User: The target is a DUF2577 domain-containing protein from an unclassified Bacillus, possibly just one domain of it: MSFPGLINFIQEVSKQTNMNFVFSGEVTSASPLVVRTNDIDLDKEELKIATSAKSGLATGDEVLLIKQGAFFIVVAKVEEVT

The starting design is a 72-residue minibinder: SPMEEFEEEFLEDAKELGEENLKIARQMFRQLYEAFAERNGIDPENLPEEIREEFRELAKDLLAFLREVFLN

Here is the predicted structure of the unmutated complex.
Amino acid sequence: MSFPGLINFIQEVSKQTNMNFVFSGEVTSASPLVVRTNDIDLDKEELKIATSAKSGLATGDEVLLIKQGAFFIVVAKVEEVT
Amino acid sequence: SPMEEFEEEFLEDAKELGEENLKIARQMFRQLYEAFAERNGIDPENLPEEIREEFRELAKDLLAFLREVFLN
């Protein structure tokens, strides 16, 4: 399974089951970075970014988040598979 | 069970992530294993050898993903 296929699979499974550490989010500001999940806005005090996800985030982008302790890690931008 | 065997192998390979991250990895592994079996119409208690290899590839990909997320 390719990496993009794995990301989509994780997101799909997280929507069907409660993975209490996997979240969907939307980028509401790119600079400074703010991501909204479950009606909560996350900013630099609560966000980290995986190196592979650093580039190309723009307002309106959907992202996959993994909660690690007090932080949410932006791990990937989610796009439709074409 | 086959899932417990795969989980032990996966967690041994993933132990470098640290104890907190291993809890996340374990739960993610279990959920993805069950979803993989369901998607392929497979009894999780009776996995054919070729499907076991596909699942090992999934586990390898998941480990690489988690390493990128937690170690980078």
């Amino acid at each position: 399974m390719s990496f993009p296929g794995l990301i989509n699979f994780i997101q799909e499974v997280s929507k069907q089951t409660n993975m209490n550490f996997v979240f969907s989010g939307e980028v509401t500001s790119a600079s400074p970075l703010v991501v909204r999940t479950n009606d909560i806005d996350l900013d630099k005090e609560e966000l980290k970014i995986a190196t592979s996800a650093k580039s190309g985030l723009a307002t309106g982008d959907e992202v996959l988040l993994i909660k690690q302790g007090a932080f949410f890690i932006v791990v990937a931008k989610v796009e439709e598979v074409t | 069970s086959p899932m417990e065997e795969f989980e032990e192998e996966f967690l041994e390979d993933a132990k470098e992530l640290g104890e907190e991250n291993l809890k996340i990895a374990r739960q993610m592994f279990r959920q993805l294993y069950e979803a993989f079996a369901e998607r392929n119409g497979i009894d999780p208690e009776n996995l054919p050898e070729e499907i076991r290899e596909e699942f090992r590839e999934l586990a390898k990909d998941l480990l690489a993903f988690l390493r990128e997320v937690f170690l980078n």

Where do they meet?

Reply: Binder helices 2 and 3 cover a largely hydrophobic site: the target's helical F3, L6, I7, F9, I10 and V13, loop residues M19 and F21, and strand residues I66 and V75. The target's E12, T17, S52 and Q68 offer polar contacts. All structures and binding effects here are computed, and none is measured. Each trial modifies the current lead, the best design so far.

User: Do D61M and A64W improve predicted binding?

Reply: No, they make it worse. On helix 3, D61 grazes the target's M1, F3 and L6, while A64 rests against its F3. Tryptophan may be too bulky there, but the variant has no reliable pose, and either change could be responsible.

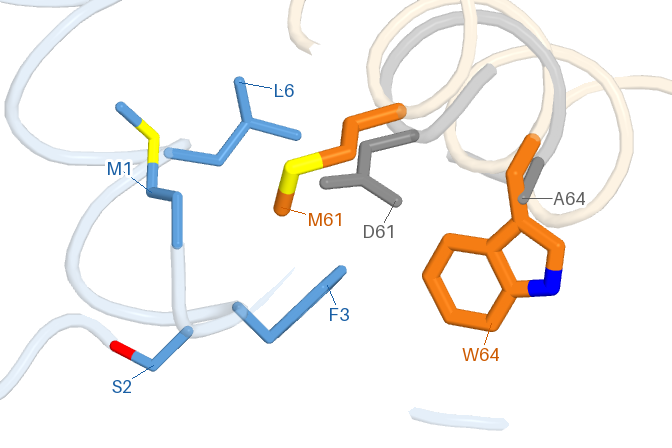
D61M and A64W near target M1, S2, F3 and L6, with old side chains gray, new ones orange and target residues blue. Only one of the repeated predictions is pictured each time, with dashes for its possible hydrogen bonds; the text counts only contacts that most of the models share.

User: Which is predicted to bind more tightly, the Q31L, L58Q variant or the current lead?

Reply: The current lead. Its Q31, on helix 2, hydrogen-bonds to target T17 and touches M19, while L58, on helix 3, lies against target F9. Leucine cannot make that bond, and glutamine puts a polar group by an aromatic ring. Either may explain the variant's uncertain placement.

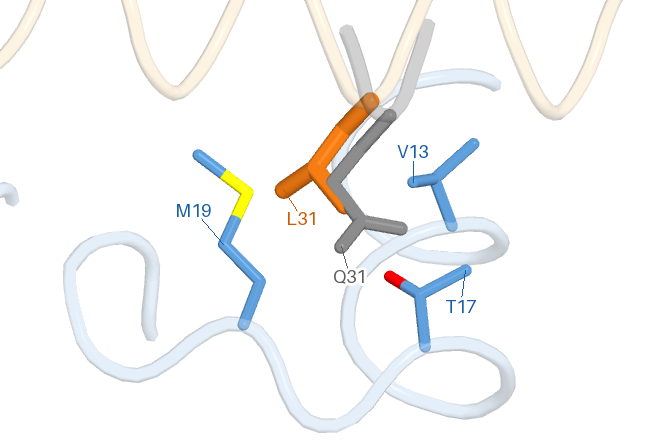
Q31L with target V13, T17 and M19.

User: Briefly, what is the expected effect of R39Q with E68D?

Reply: Diminished binding. R39, on helix 2, leans on target F9 and forms a salt bridge with E12, which neutral glutamine cannot keep. E68, on helix 3, hydrogen-bonds to target S52, and aspartate may be too short to reach. No dependable pose emerges to test either idea.

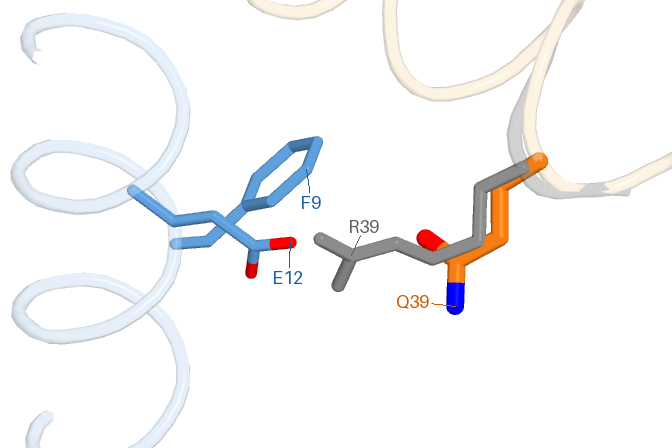
R39Q, overlaid on the earlier design's pose, with target F9 and E12.

User: Do I24E and L58V damage the interface?

Reply: Yes, predicted binding suffers, and the docking becomes unclear. I24, on helix 2, sits against target F21, where a charge is plausibly unwelcome. Valine also shortens the side chain that meets target F9.

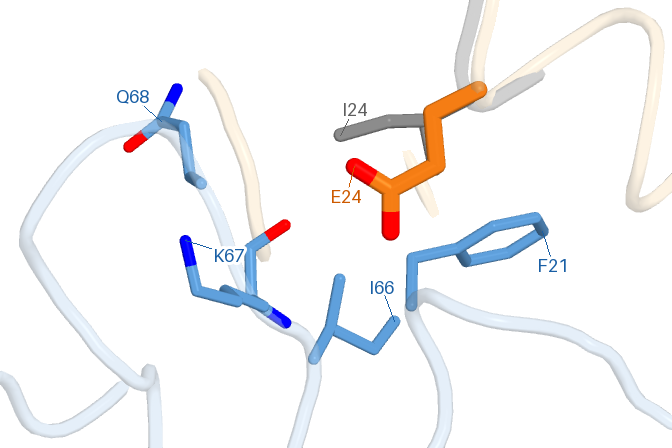
I24E, overlaid on the earlier design's pose, with target F21, I66, K67 and Q68.

User: Is binding predicted to improve with N21Q and E68K?

Reply: No, it worsens. The binder's N21, on helix 2, hydrogen-bonds to target Q68, and the binder's E68 to target S52. Lengthening the first and reversing the charge of the second could upset these bonds, though the modelled complex is too uncertain to tell.

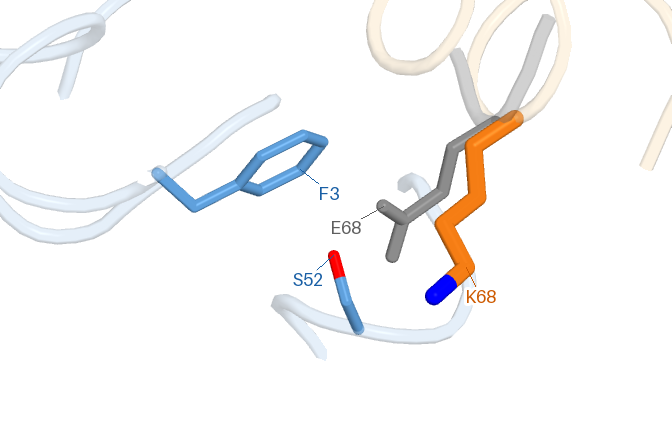
E68K, overlaid on the earlier design's pose, with target F3 and S52.

User: Compare the Q27E, L58I variant with the current lead: which is expected to bind more tightly?

Reply: The variant, which becomes the current lead. On helix 2, E27 lies against target F21 just as glutamine does. I58 trades leucine's contact with target F9 for one with M1, and binder L32 loses touch with target M19. Isoleucine keeps leucine's size and hydrophobicity, unlike glutamine or valine, and its branching may suit this spot. Neither change can be credited alone.

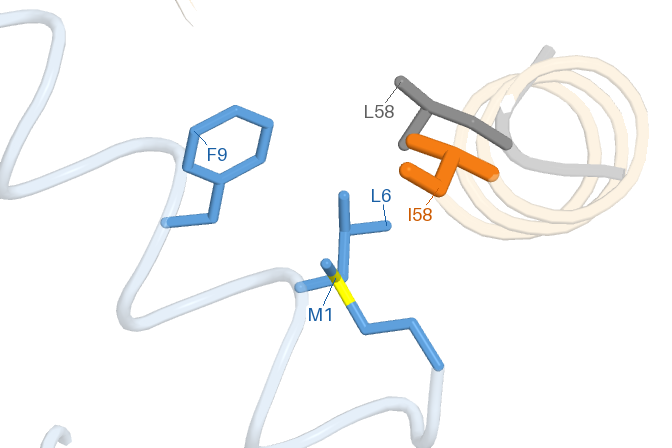
L58I with target M1, L6 and F9.

User: In short, what should I expect from I24L with F70S?

Reply: About the same predicted binding, so the current lead stays. Residue 24 moves from target F21 to Q68. On helix 3, serine gives up F70's contacts with target I66, Q68 and I73. Binder E27 leaves target F21, and M28 leaves I10. Meanwhile, binder Q31 swaps its bond to target T17 for bonds to N20 and picks up F21, which may offset the losses.

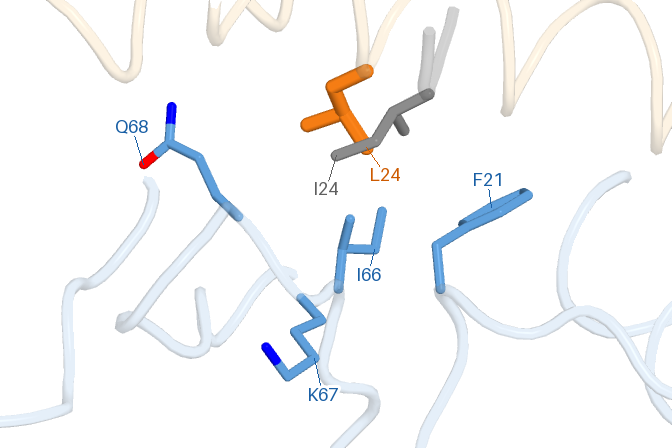
I24L with target F21, I66, K67 and Q68.

User: Would I24F and E68Y harm the interface?

Reply: Yes, predicted binding suffers badly, with no credible pose. In the current lead, I24 meets target F21, and E68 only brushes target S52. Both replacements are large, rigid rings, so crowding is a possible cause.

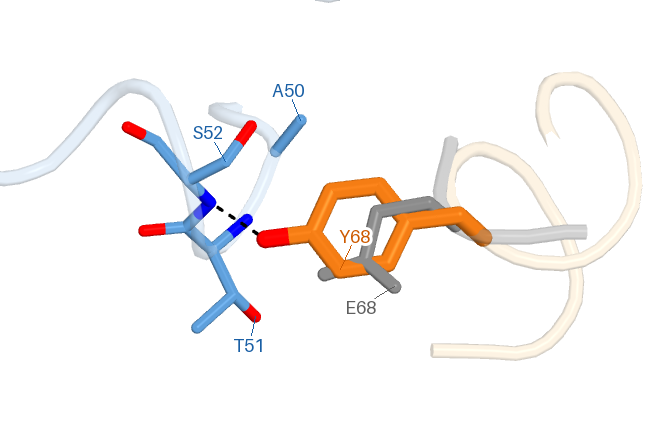
E68Y with target A50, T51 and S52.

User: Do K15E and Q31Y strengthen predicted binding?

Reply: Yes, and both are carried forward. Y31 gives up glutamine's hydrogen bond to target T17 but keeps touching T17 and M19, adds N18, and hydrogen-bonds to the N18 backbone. A broad ring with a polar tip seems well suited to this loop. Residue 15, on helix 1, has no lasting target contact either way, although its charge reversal could contribute.

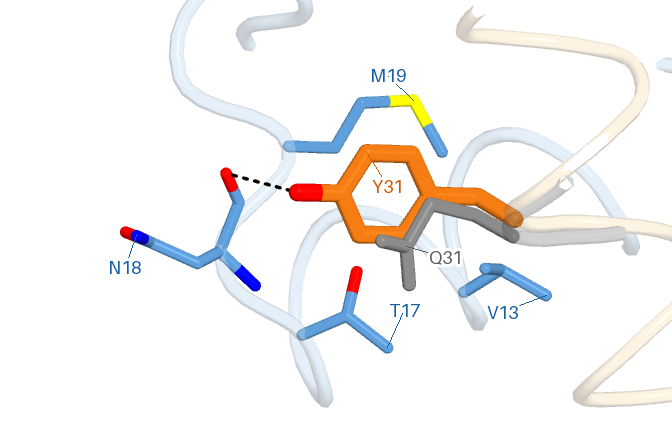
Q31Y with target V13, T17, N18 and M19.

User: Between the F6M, K23E variant and the current lead, which has tighter predicted binding?

Reply: The variant, by a wide margin, so it takes over as the current lead. Neither residue 6, on helix 1, nor residue 23, on helix 2, steadily touches the target before or after. The contacts leave this gain unexplained; altered packing within the binder or its more negative charge are only guesses.

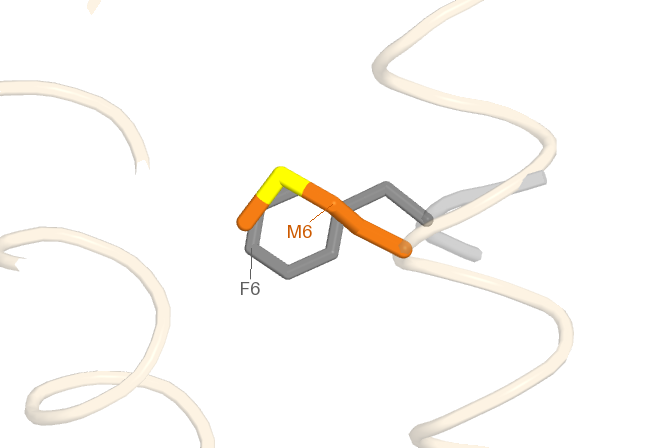
F6M, with no target residue near enough to draw.

User: What is the expected effect of F36Y plus I42V?

Reply: Weaker binding. On helix 2, F36 only skims target F9, whereas Y36 makes fuller contact. Residue 42, in a binder loop, has no regular target contact in either form. The contacts do not explain the decline, and a closer touch need not mean a better design.

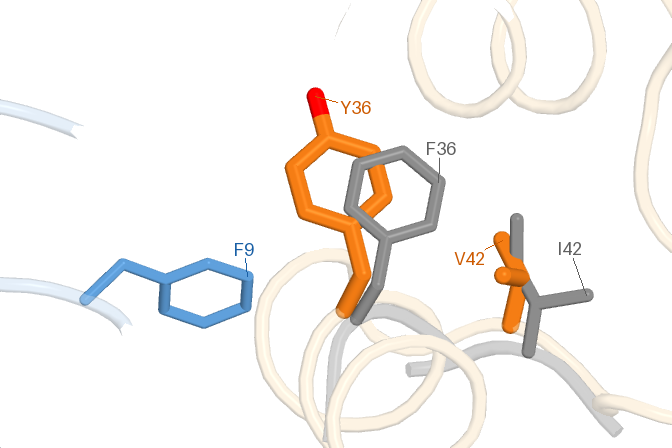
F36Y and I42V with target F9.

User: Is the interface damaged by I24R and D61N?

Reply: Yes, predicted binding drops sharply, and the binder's position is unresolved. I24 now nestles among target F21, I66 and Q68, a partly hydrophobic pocket that probably disfavors a long, charged arginine. D61 now hydrogen-bonds to the backbone of target M1, and removing its charge might weaken that link.

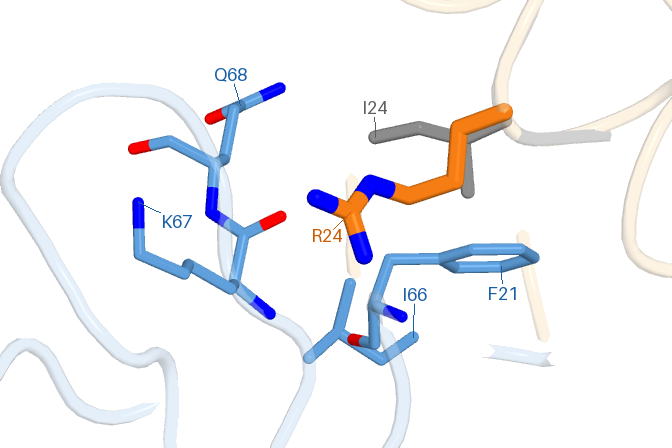
I24R, overlaid on the earlier design's pose, with target F21, I66, K67 and Q68.

User: Do L32S and F70L help predicted binding?

Reply: No, they make it much worse. L32, on helix 2, covers target F9, I10 and V13, while small, polar serine touches only L6. F70 by now barely reaches target Q68 and I73; L70 makes a backbone hydrogen bond to Q68. Binder E23 gains target F21, and E27 gains M19 and a bond to the N20 backbone. However, binder M28 loses target F21, and Y31 loses N18. Together this suggests a shifted helix with poorer hydrophobic packing.

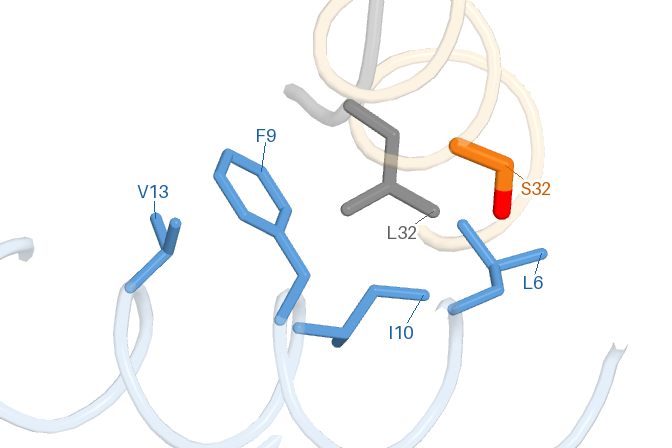
L32S with target L6, F9, I10 and V13.

User: Which is modelled to bind more tightly, the E27I, Y31L variant or the current lead?

Reply: The current lead, by far; the variant finds no convincing placement. Isoleucine replaces the glutamate lying on target F21. Leucine lacks the ring and hydroxyl with which Y31 engages target T17, N18 and M19. Both variants carrying L31 fare poorly, hinting that this loop needs a polar partner, though each has another change.

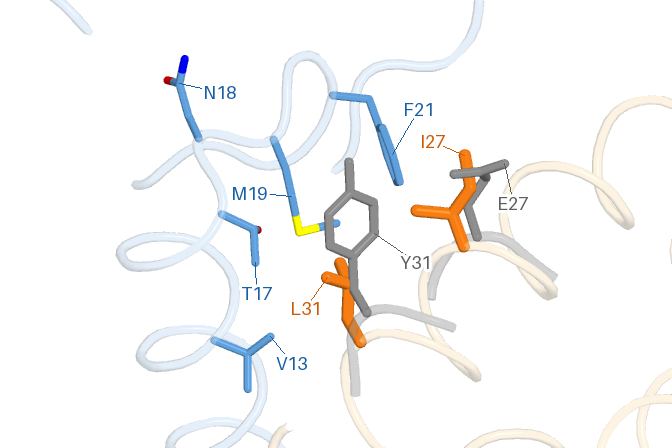
Y31L and E27I with target V13, T17, N18, M19 and F21.

User: Briefly, what do you expect from L62F and F65R?

Reply: Greatly diminished predicted binding, without a trustworthy pose. On helix 3, F65 sits among target F3, I7, I10 and V75, where arginine would probably bury a charge. L62 only grazes target L6 and I10, and a larger ring there might add crowding.

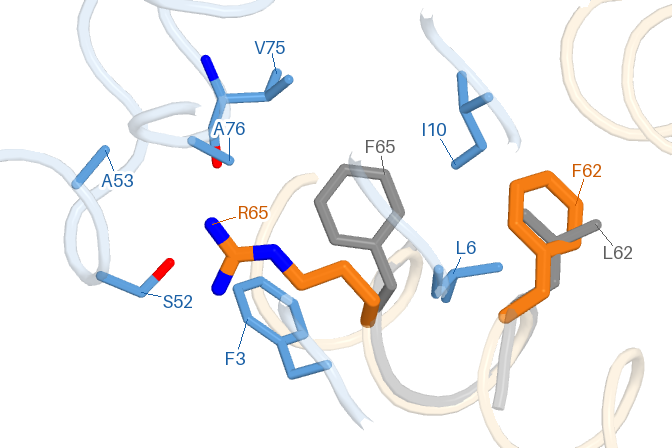
F65R and L62F, overlaid on the earlier design's pose, with target F3, L6, I10, S52, A53, V75 and A76.

User: Do L32V and F36Y hurt the interface?

Reply: Yes, predicted binding falls steeply, and the arrangement is uncertain. Valine is shorter than leucine and less suited to helices, so it may fail to cover target F9, I10 and V13. F36Y, beside target F9, also appears in an earlier weaker variant and may share the blame.

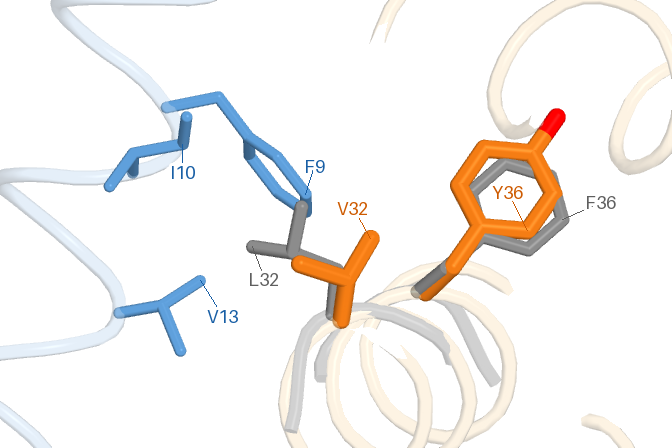
L32V and F36Y with target F9, I10 and V13.

User: Which design is best overall?

Reply: The one carrying F6M, K15E, K23E, Q27E, Q31Y and L58I. It has a confidently modelled interface and far better predicted binding than the start: SPMEEMEEEFLEDAEELGEENLEIAREMFRYLYEAFAERNGIDPENLPEEIREEFREIAKDLLAFLREVFLN

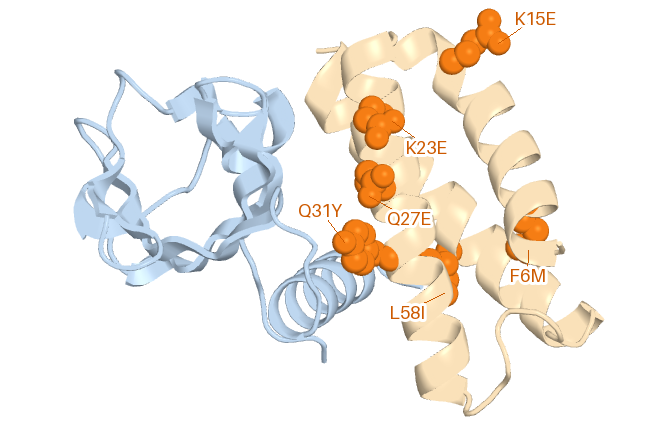
The final complex, with the target pale blue, the binder pale orange and side chains that differ from the start as orange spheres.

User: What does this target want from a binder?

Reply: The predictions favor a well-fitted hydrophobic center. On helix 2, that means I24 against target F21 and I66, M28 against I10 and F21, and L32 and small A35 against F9 and V13. On helix 3, it means aromatic F65 among target F3, I7, I10 and V75, with V69 on V75 and I58 on M1.

Around that center, they favor side chains that can hydrogen-bond: Y31 to the target's N18 backbone, N21 to its Q68, D61 to its M1 backbone, and positively charged R39 to its E12. E27 is compatible with target F21, while F70 looks replaceable. M6, E15 and E23 accompany gains without steady target contact.

The predictions discourage charge at binder positions 24 and 65, smaller residues at 32 and 58, leucine at 31, tyrosine at 36, and large rings at 24, 62, 64 and 68. Because every change comes paired with another, these preferences remain inferences.